The binder covers a mostly helical surface of a bacterial PIN domain-containing protein, where aromatic and aliphatic side chains lie among charged ones. It is an 87-residue minibinder that meets this surface with two helices.

Target sequence: MKDKFIDTNLWVYLYSSDSKALKVRELFHDIFPEIIISSQVLGELYNVIIKKNIKPAKDARVIVSDIAKYHTVVSIASRDVLKAVHLSEKYSFSYWDSLIIASAINNNCNILYSEDMQHRQKIENVLTIVNPFK

Starting binder sequence: GKKKKKKGGKKFKKFKKGEDFDMLLKKFIFFLKVFLNAILSLIDIIEEEIEEEEEEEEEEDEEEIEKLKELRKDIEETLEEINKAEE

Every structure and binding outcome here is computed, not measured. Each mutant swaps binder residues in the baseline, the best design so far.

## Mutant 1: Asn37Gln

Asn37, in the first helix, makes a backbone hydrogen bond to target Lys55. Could Asn37Gln weaken the interaction?

Prediction: Unlikely; it should strengthen it. Gln37 keeps that bond, adds another to Lys55 and rests against target Tyr15, Lys55 and Ile63, probably thanks to its longer reach. The swap is kept.

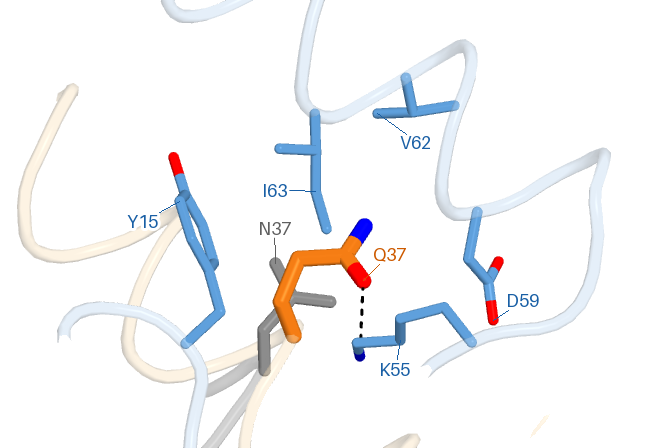
Asn37Gln, with the old side chain gray, the new one orange, and target residues including Tyr15, Lys55 and Ile63 blue. Only one of the repeated predictions is pictured each time, with dashes for its possible hydrogen bonds; a bond that most other predictions lack is treated as absent in the text.

## Mutant 2: Lys27Arg

Lys27, in the first helix, lies against target His29 and Phe32 and hydrogen-bonds to the His29 backbone. Where does Lys27Arg belong: stronger binder, weaker binder or no change?

Prediction: Stronger binder. Arg27 retains those contacts and also bonds to the His29 side chain, plausibly because its guanidinium offers several donors. It joins the baseline.

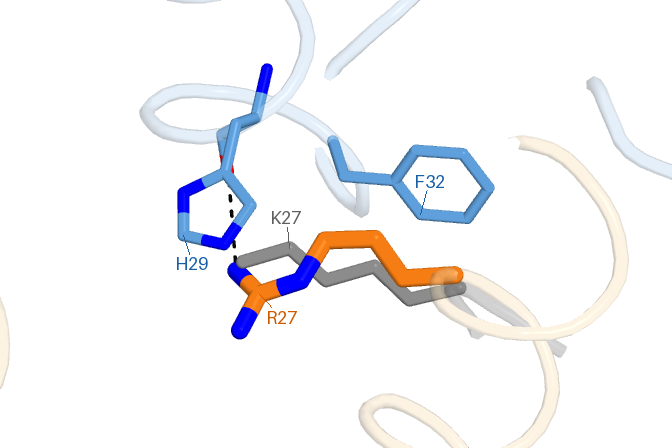
Lys27Arg beside target His29 and Phe32.

## Mutant 3: Ala38Ser/Glu76Tyr

Ala38, in the first helix, grazes target Lys55. Glu76, in the second, forms a salt bridge with target Lys58 but sits near the like-charged Asp59. Will the target be bound less tightly after Ala38Ser/Glu76Tyr?

Prediction: No, more tightly. Ser38 hydrogen-bonds to target Arg25, while Tyr76 lies against target Lys58 and Asp59, bonding to the latter. Relief of repulsion may help, though neither swap is tested alone. Both carry forward.

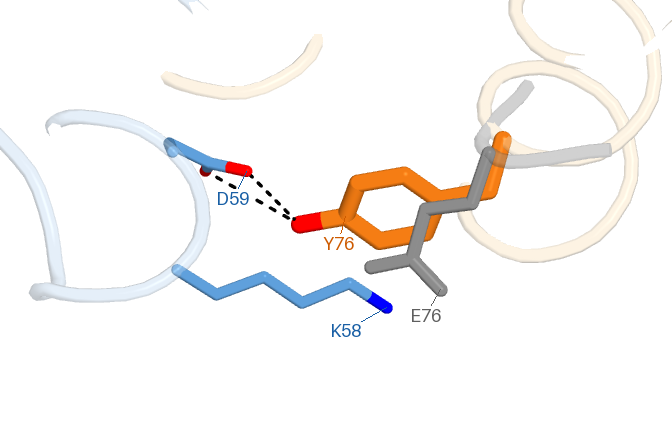
Glu76Tyr beside target Lys58 and Asp59.

## Mutant 4: Arg27Tyr

Arg27 bonds to both the backbone and side chain of target His29. How does predicted affinity change with Arg27Tyr?

Prediction: It falls. Tyr27 still meets target His29 and Phe32 but loses the backbone bond, the likely cost. Arginine stays.

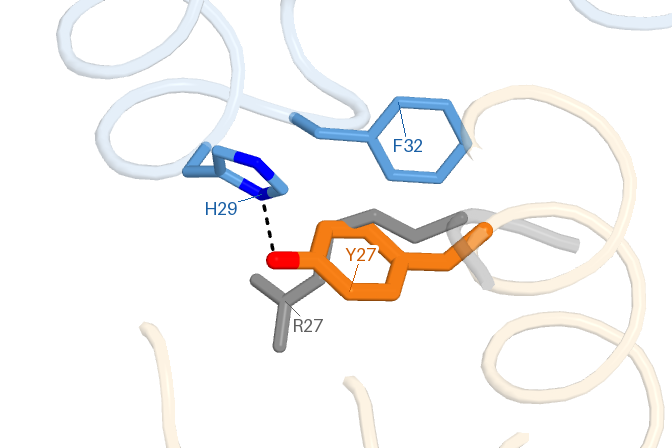
Arg27Tyr beside target His29 and Phe32.

## Mutant 5: Phe31Glu/Ile45Val

In the first helix, Phe31 touches target Arg25, Phe28, His29 and Phe32, while Ile45 has no consistent partner. Could Phe31Glu/Ile45Val weaken the interaction?

Prediction: Unlikely; it should stay similar. Glu31 touches only His29, where a new hydrogen bond may offset lost packing. Val45 makes no lasting contact. The baseline is unchanged.

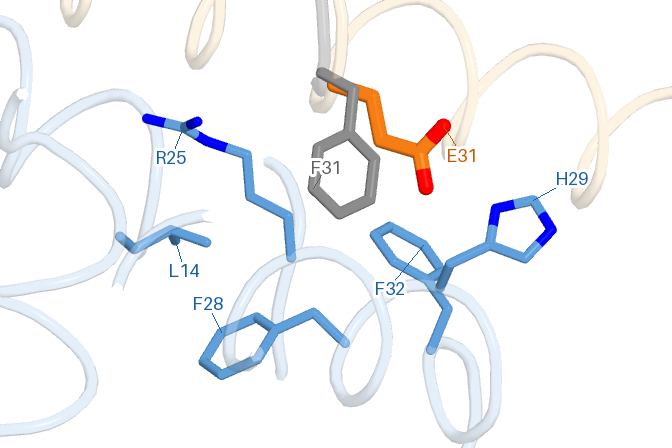
Phe31Glu near target Arg25, Phe28, His29 and Phe32.

## Mutant 6: Gly18Phe

Gly18, in a binder loop, just brushes target Pro33. Does Gly18Phe give a stronger binder, a weaker binder or no change?

Prediction: No change. The ring finds no stable place on the target, so its bulk apparently adds nothing. Glycine remains.

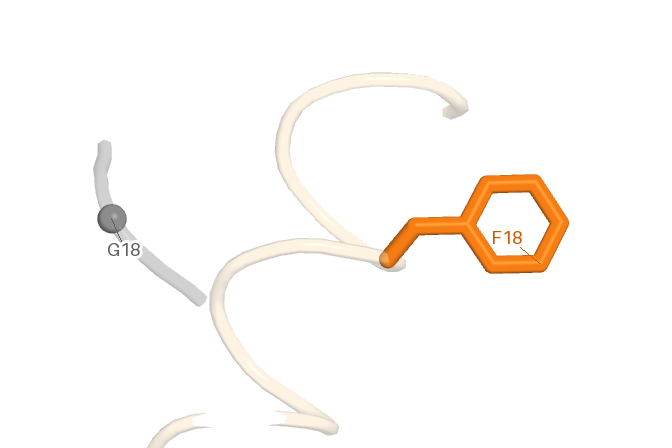
Gly18Phe, with the old binder overlaid on the new pose and no target residue near enough to draw.

## Mutant 7: Met23Glu/Arg27Tyr

Met23, in the first helix, rests on target Phe32 and Pro33, and Arg27 bonds to target His29. Will the target be bound less tightly after Met23Glu/Arg27Tyr?

Prediction: Yes, less tightly. The binder shifts, Glu23 only skims methionine's nonpolar partners, and Tyr27 lacks the backbone bond. Since Arg27Tyr is unfavorable alone, glutamate's share is unclear. Neither is kept.

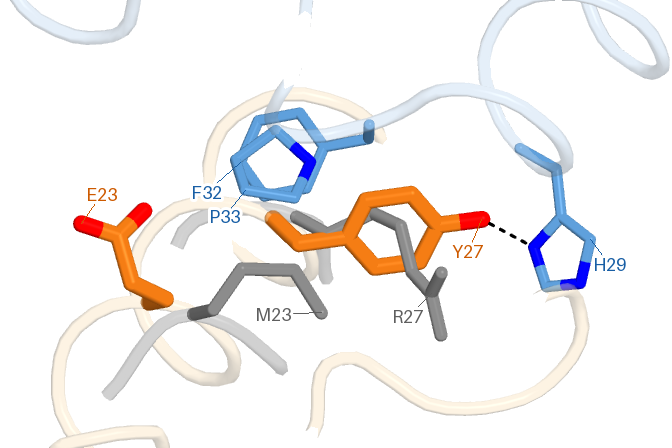
Met23Glu/Arg27Tyr beside target His29, Phe32 and Pro33.

## Mutant 8: Phe30Ile

Phe30, in the first helix, sits among target Leu14, Phe32, Tyr70 and His71. What happens to predicted affinity with Phe30Ile?

Prediction: It falls sharply. Ile30 reaches only Tyr70. Although hydrophobic, the shorter, branched side chain probably cannot fill the space as a flat ring does. The baseline stands.

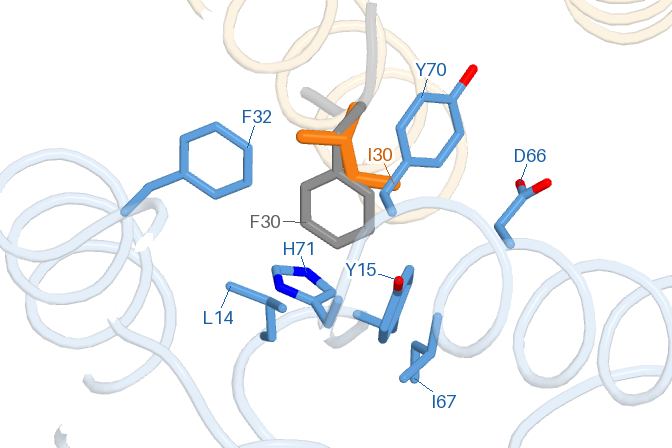
Phe30Ile among target Leu14, Phe32, Tyr70 and His71.

## Mutant 9: Phe30His

Phe30 again starts against target Leu14, Phe32, Tyr70 and His71. Could Phe30His weaken the interaction?

Prediction: Yes, it likely does, though less than isoleucine. His30 touches Tyr70 and His71 and hydrogen-bonds to the latter, but loses Leu14 and Phe32. A smaller, polar ring seems only a partial substitute, and phenylalanine stays.

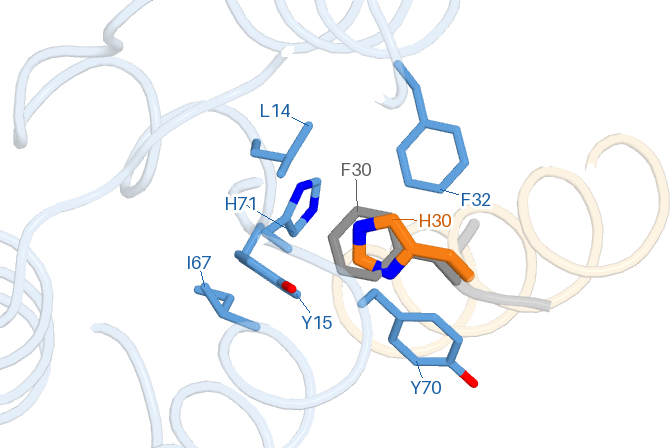
Phe30His among target Leu14, Phe32, Tyr70 and His71.

## Mutant 10: Arg27Gly/Phe30Ile

Arg27 lies along target His29 and Phe32, a helical turn from Phe30 and its largely aromatic partners. Which bin fits Arg27Gly/Phe30Ile: stronger, weaker or unchanged?

Prediction: Much weaker. Gly27 loses the His29 bonds, and Ile30 retains only target Tyr70. Phe30Ile alone could explain a large drop, so glycine's cost is uncertain. Both are dropped.

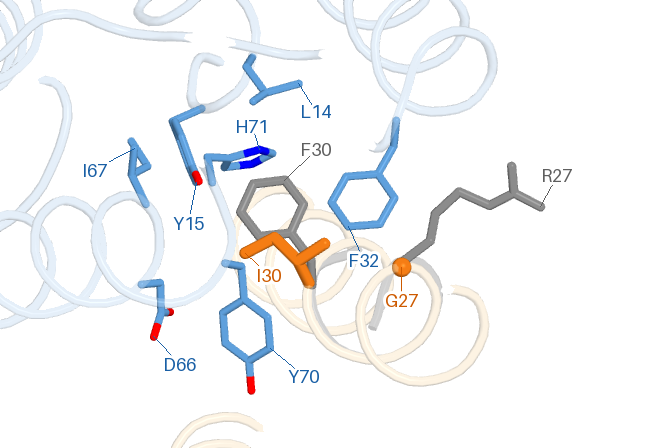
Arg27Gly/Phe30Ile with target Leu14, Phe32, Tyr70 and His71.

## Mutant 11: Lys33Leu/Asn83His

Lys33, in the first helix, forms a salt bridge with target Asp66 and bonds to target Tyr70, but lies near the target's positive Lys69. Asn83, in the second, grazes that lysine. Will the target be bound less tightly after Lys33Leu/Asn83His?

Prediction: No, more tightly. Leu33 fits against Asp66 and Tyr70, and His83 hydrogen-bonds to Asp66, although binder Glu86 loses its salt bridge to Lys69. Together, the swaps may remove repulsion while leaving Asp66 a polar partner. Both enter the baseline.

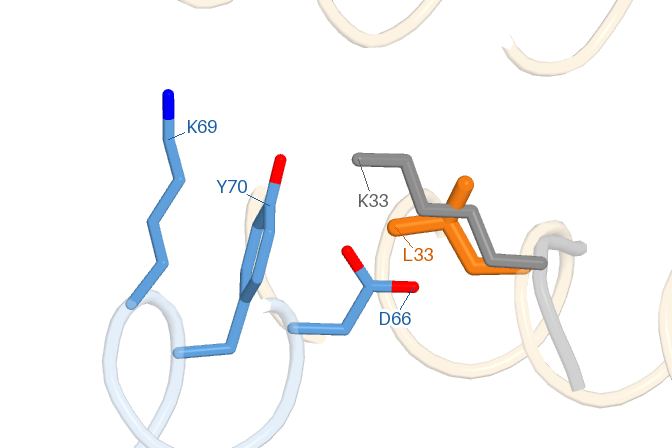
Lys33Leu beside target Asp66, Lys69 and Tyr70.

## Mutant 12: Arg27Tyr/Glu54Gln

Arg27 still bonds to target His29, while Glu54, in a binder loop, has no regular target contact. How does predicted affinity respond to Arg27Tyr/Glu54Gln?

Prediction: It falls. Gln54 engages nothing consistently, so tyrosine's missing bond to the His29 backbone is again the likely cause. Neither swap is adopted.

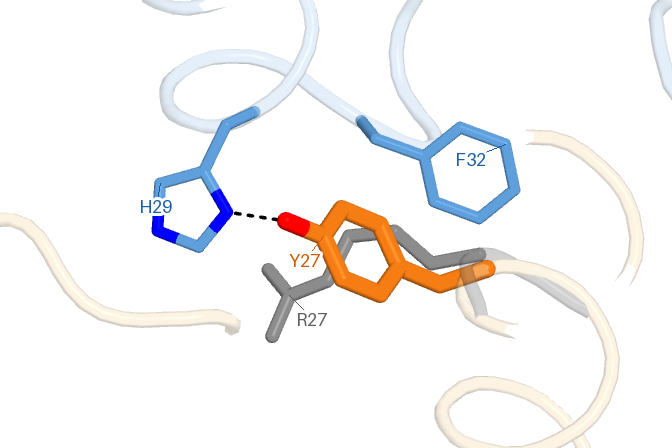
Arg27Tyr next to target His29 and Phe32.

## Mutant 13: Phe30Ile

In the current baseline, Phe30 contacts target Leu14, Ile67, Tyr70 and His71. Could Phe30Ile weaken the interaction here?

Prediction: Yes, it likely weakens it greatly. Ile30 touches target Phe32, Tyr70 and His71 but misses Leu14 and Ile67. Every replacement here loses Leu14, suggesting that reaching it matters. Phenylalanine remains.

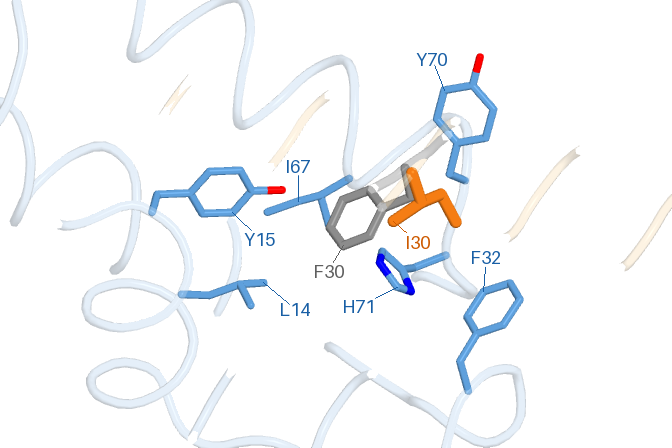
Phe30Ile among target Leu14, Phe32, Ile67, Tyr70 and His71.

## Mutant 14: Phe35Glu

Phe35, in the first helix, has no persistent target contact. Is Phe35Glu a stronger binder, a weaker one or no different?

Prediction: No different. Glu35 gains a salt bridge with target Arg25, while binder Arg27 loses its bond to the target's His29 side chain. These changes may cancel, and the swap is not kept.

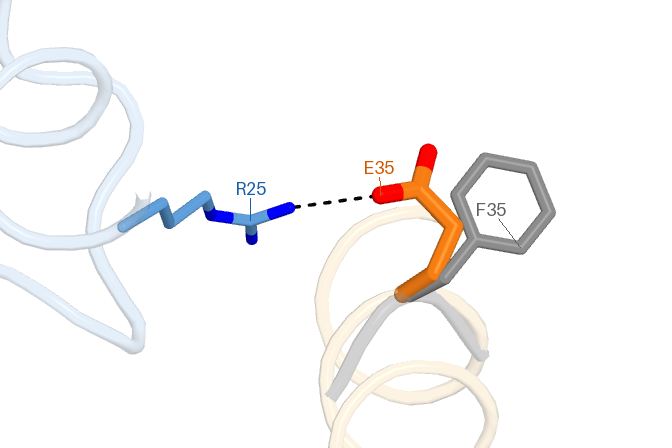
Phe35Glu beside target Arg25.

## Mutant 15: Leu42Lys

Leu42, in the first helix, touches target Ser17 in the starting design but has no steady partner now. Will the target be bound less tightly after Leu42Lys?

Prediction: No, about equally tightly. Lys42 finds no partner either, which probably explains the tolerance. The baseline keeps leucine.

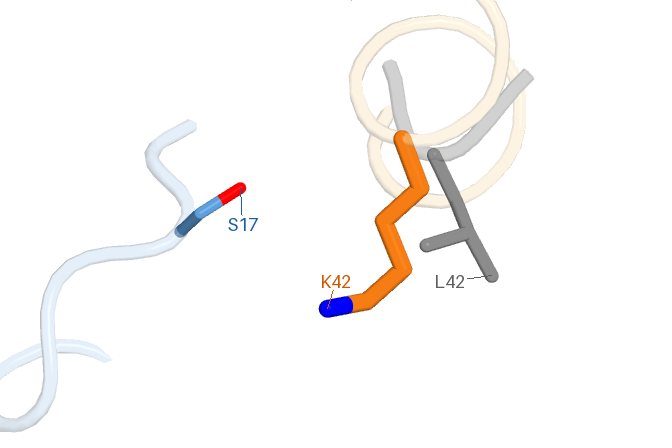
Leu42Lys near target Ser17.

## Mutant 16: His83Arg

His83, in the second helix, hydrogen-bonds to target Asp66. What does His83Arg do to predicted affinity?

Prediction: It lowers it. Arg83 forms a salt bridge with Asp66, so the contacts alone do not explain the loss. Histidine stays.

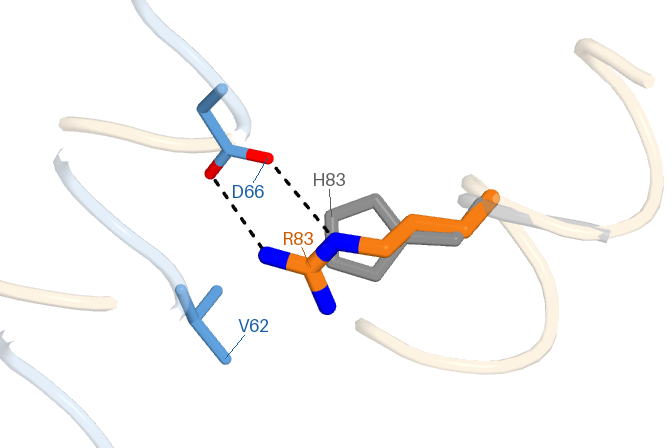
His83Arg beside target Val62 and Asp66.

## Mutant 17: Lys26Phe/Leu40Phe

In the first helix, Lys26 leans on target Tyr70, and Leu40 skims target Lys55 and Asp59. Could Lys26Phe/Leu40Phe weaken the interaction?

Prediction: Yes, it likely weakens it severely. The binder can no longer be placed reliably, leaving no contacts to interpret. Either ring might crowd the interface, and both are discarded.

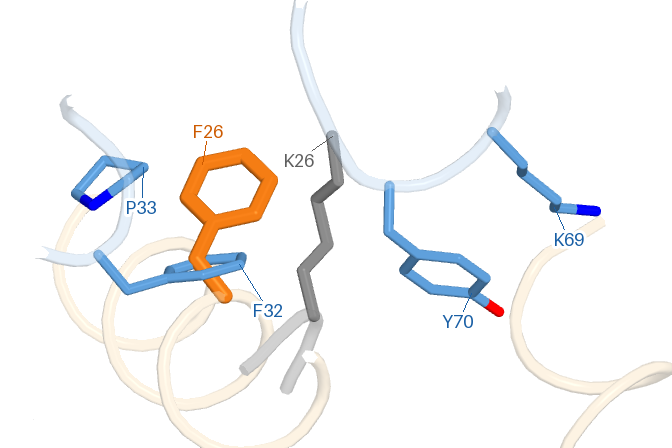
Lys26Phe overlaid on the baseline pose, near target Phe32, Pro33, Lys69 and Tyr70.

## Mutant 18: Lys26Arg/Phe31Met

Lys26 touches target Tyr70, and Phe31 meets target Arg25, Phe28 and His29. How would you sort Lys26Arg/Phe31Met: stronger, weaker or unchanged?

Prediction: Unchanged. Arg26 adds contact with target Phe32, while Met31 retains only Arg25. Gain and loss may balance, or position 31 may simply be permissive. The baseline holds.

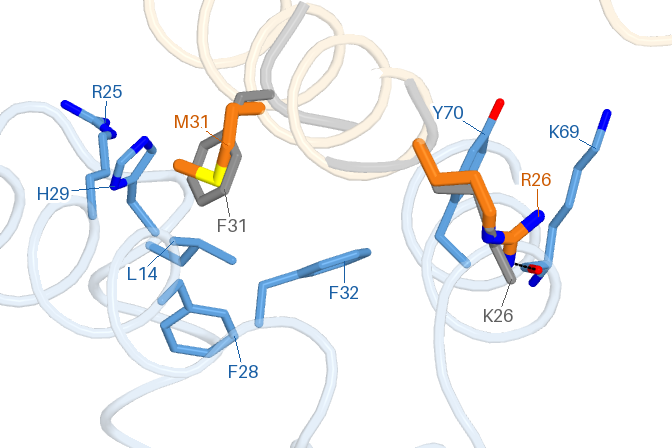
Lys26Arg/Phe31Met with target Arg25, Phe28, His29, Phe32 and Tyr70.

## Mutant 19: Val34Ala/Thr78Gln

Val34, in the first helix, rests on target Leu14 and Tyr15. Thr78, in the second, has no stable target contact. Will the target be bound less tightly after Val34Ala/Thr78Gln?

Prediction: Yes, less tightly. Ala34 keeps both partners but probably fills the space less well, and binder Phe31 and Leu33 lose some packing. Gln78 stays unengaged, though it cannot be ruled out as a cause. Neither is kept.

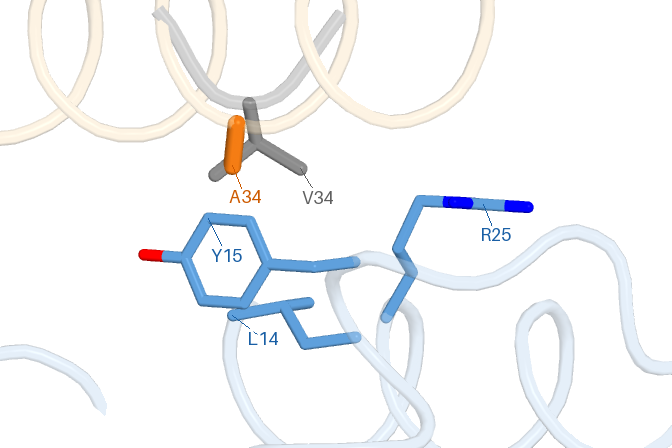
Val34Ala beside target Leu14, Tyr15 and Arg25.

## What the predictions favor

The best design is mutant 11, which carries Lys27Arg/Lys33Leu/Asn37Gln/Ala38Ser/Glu76Tyr/Asn83His. Its interface is confidently modelled, and it is predicted to bind far better than the start.

Final sequence: GKKKKKKGGKKFKKFKKGEDFDMLLKRFIFFLLVFLQSILSLIDIIEEEIEEEEEEEEEEDEEEIEKLKELRKDIYETLEEIHKAEE

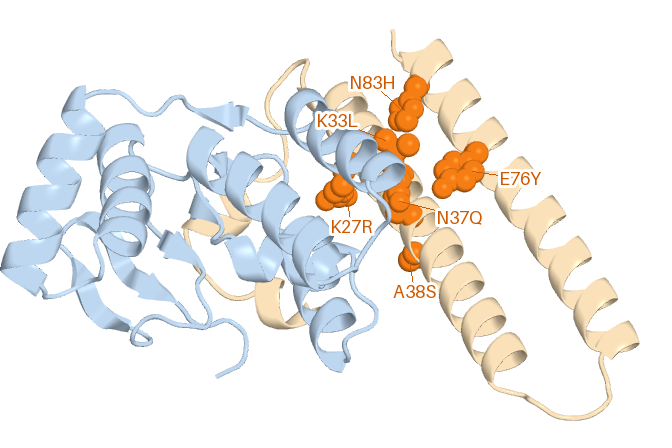
The final complex, with the target pale blue, the binder pale orange and side chains that differ from the start as orange spheres.

The predictions favor a nonpolar center on the binder's first helix. The clearest preference is phenylalanine at 30, reaching target Leu14, Ile67, Tyr70 and His71. Met23 and Val34 add packing, though both are tested only in paired swaps. On either side of Phe30, long hydrogen-bonding side chains are preferred: arginine at 27 for target His29, including its backbone, and glutamine at 37 for target Lys55.

Where target charges of both signs lie together, neutral side chains appear to suit. Leu33 with His83 is favored around target Asp66, as is Tyr76, against target Lys58 and Asp59, when introduced with Ser38. Binder positions 18, 31, 35, 42 and 45 tolerate the swaps tried without predicted gain.

The predictions argue against isoleucine or histidine at 30, tyrosine at 27, arginine at 83, phenylalanines at 26 and 40 together, and probably alanine at 34. They favor close packing and well-placed hydrogen bonds over simply adding salt bridges.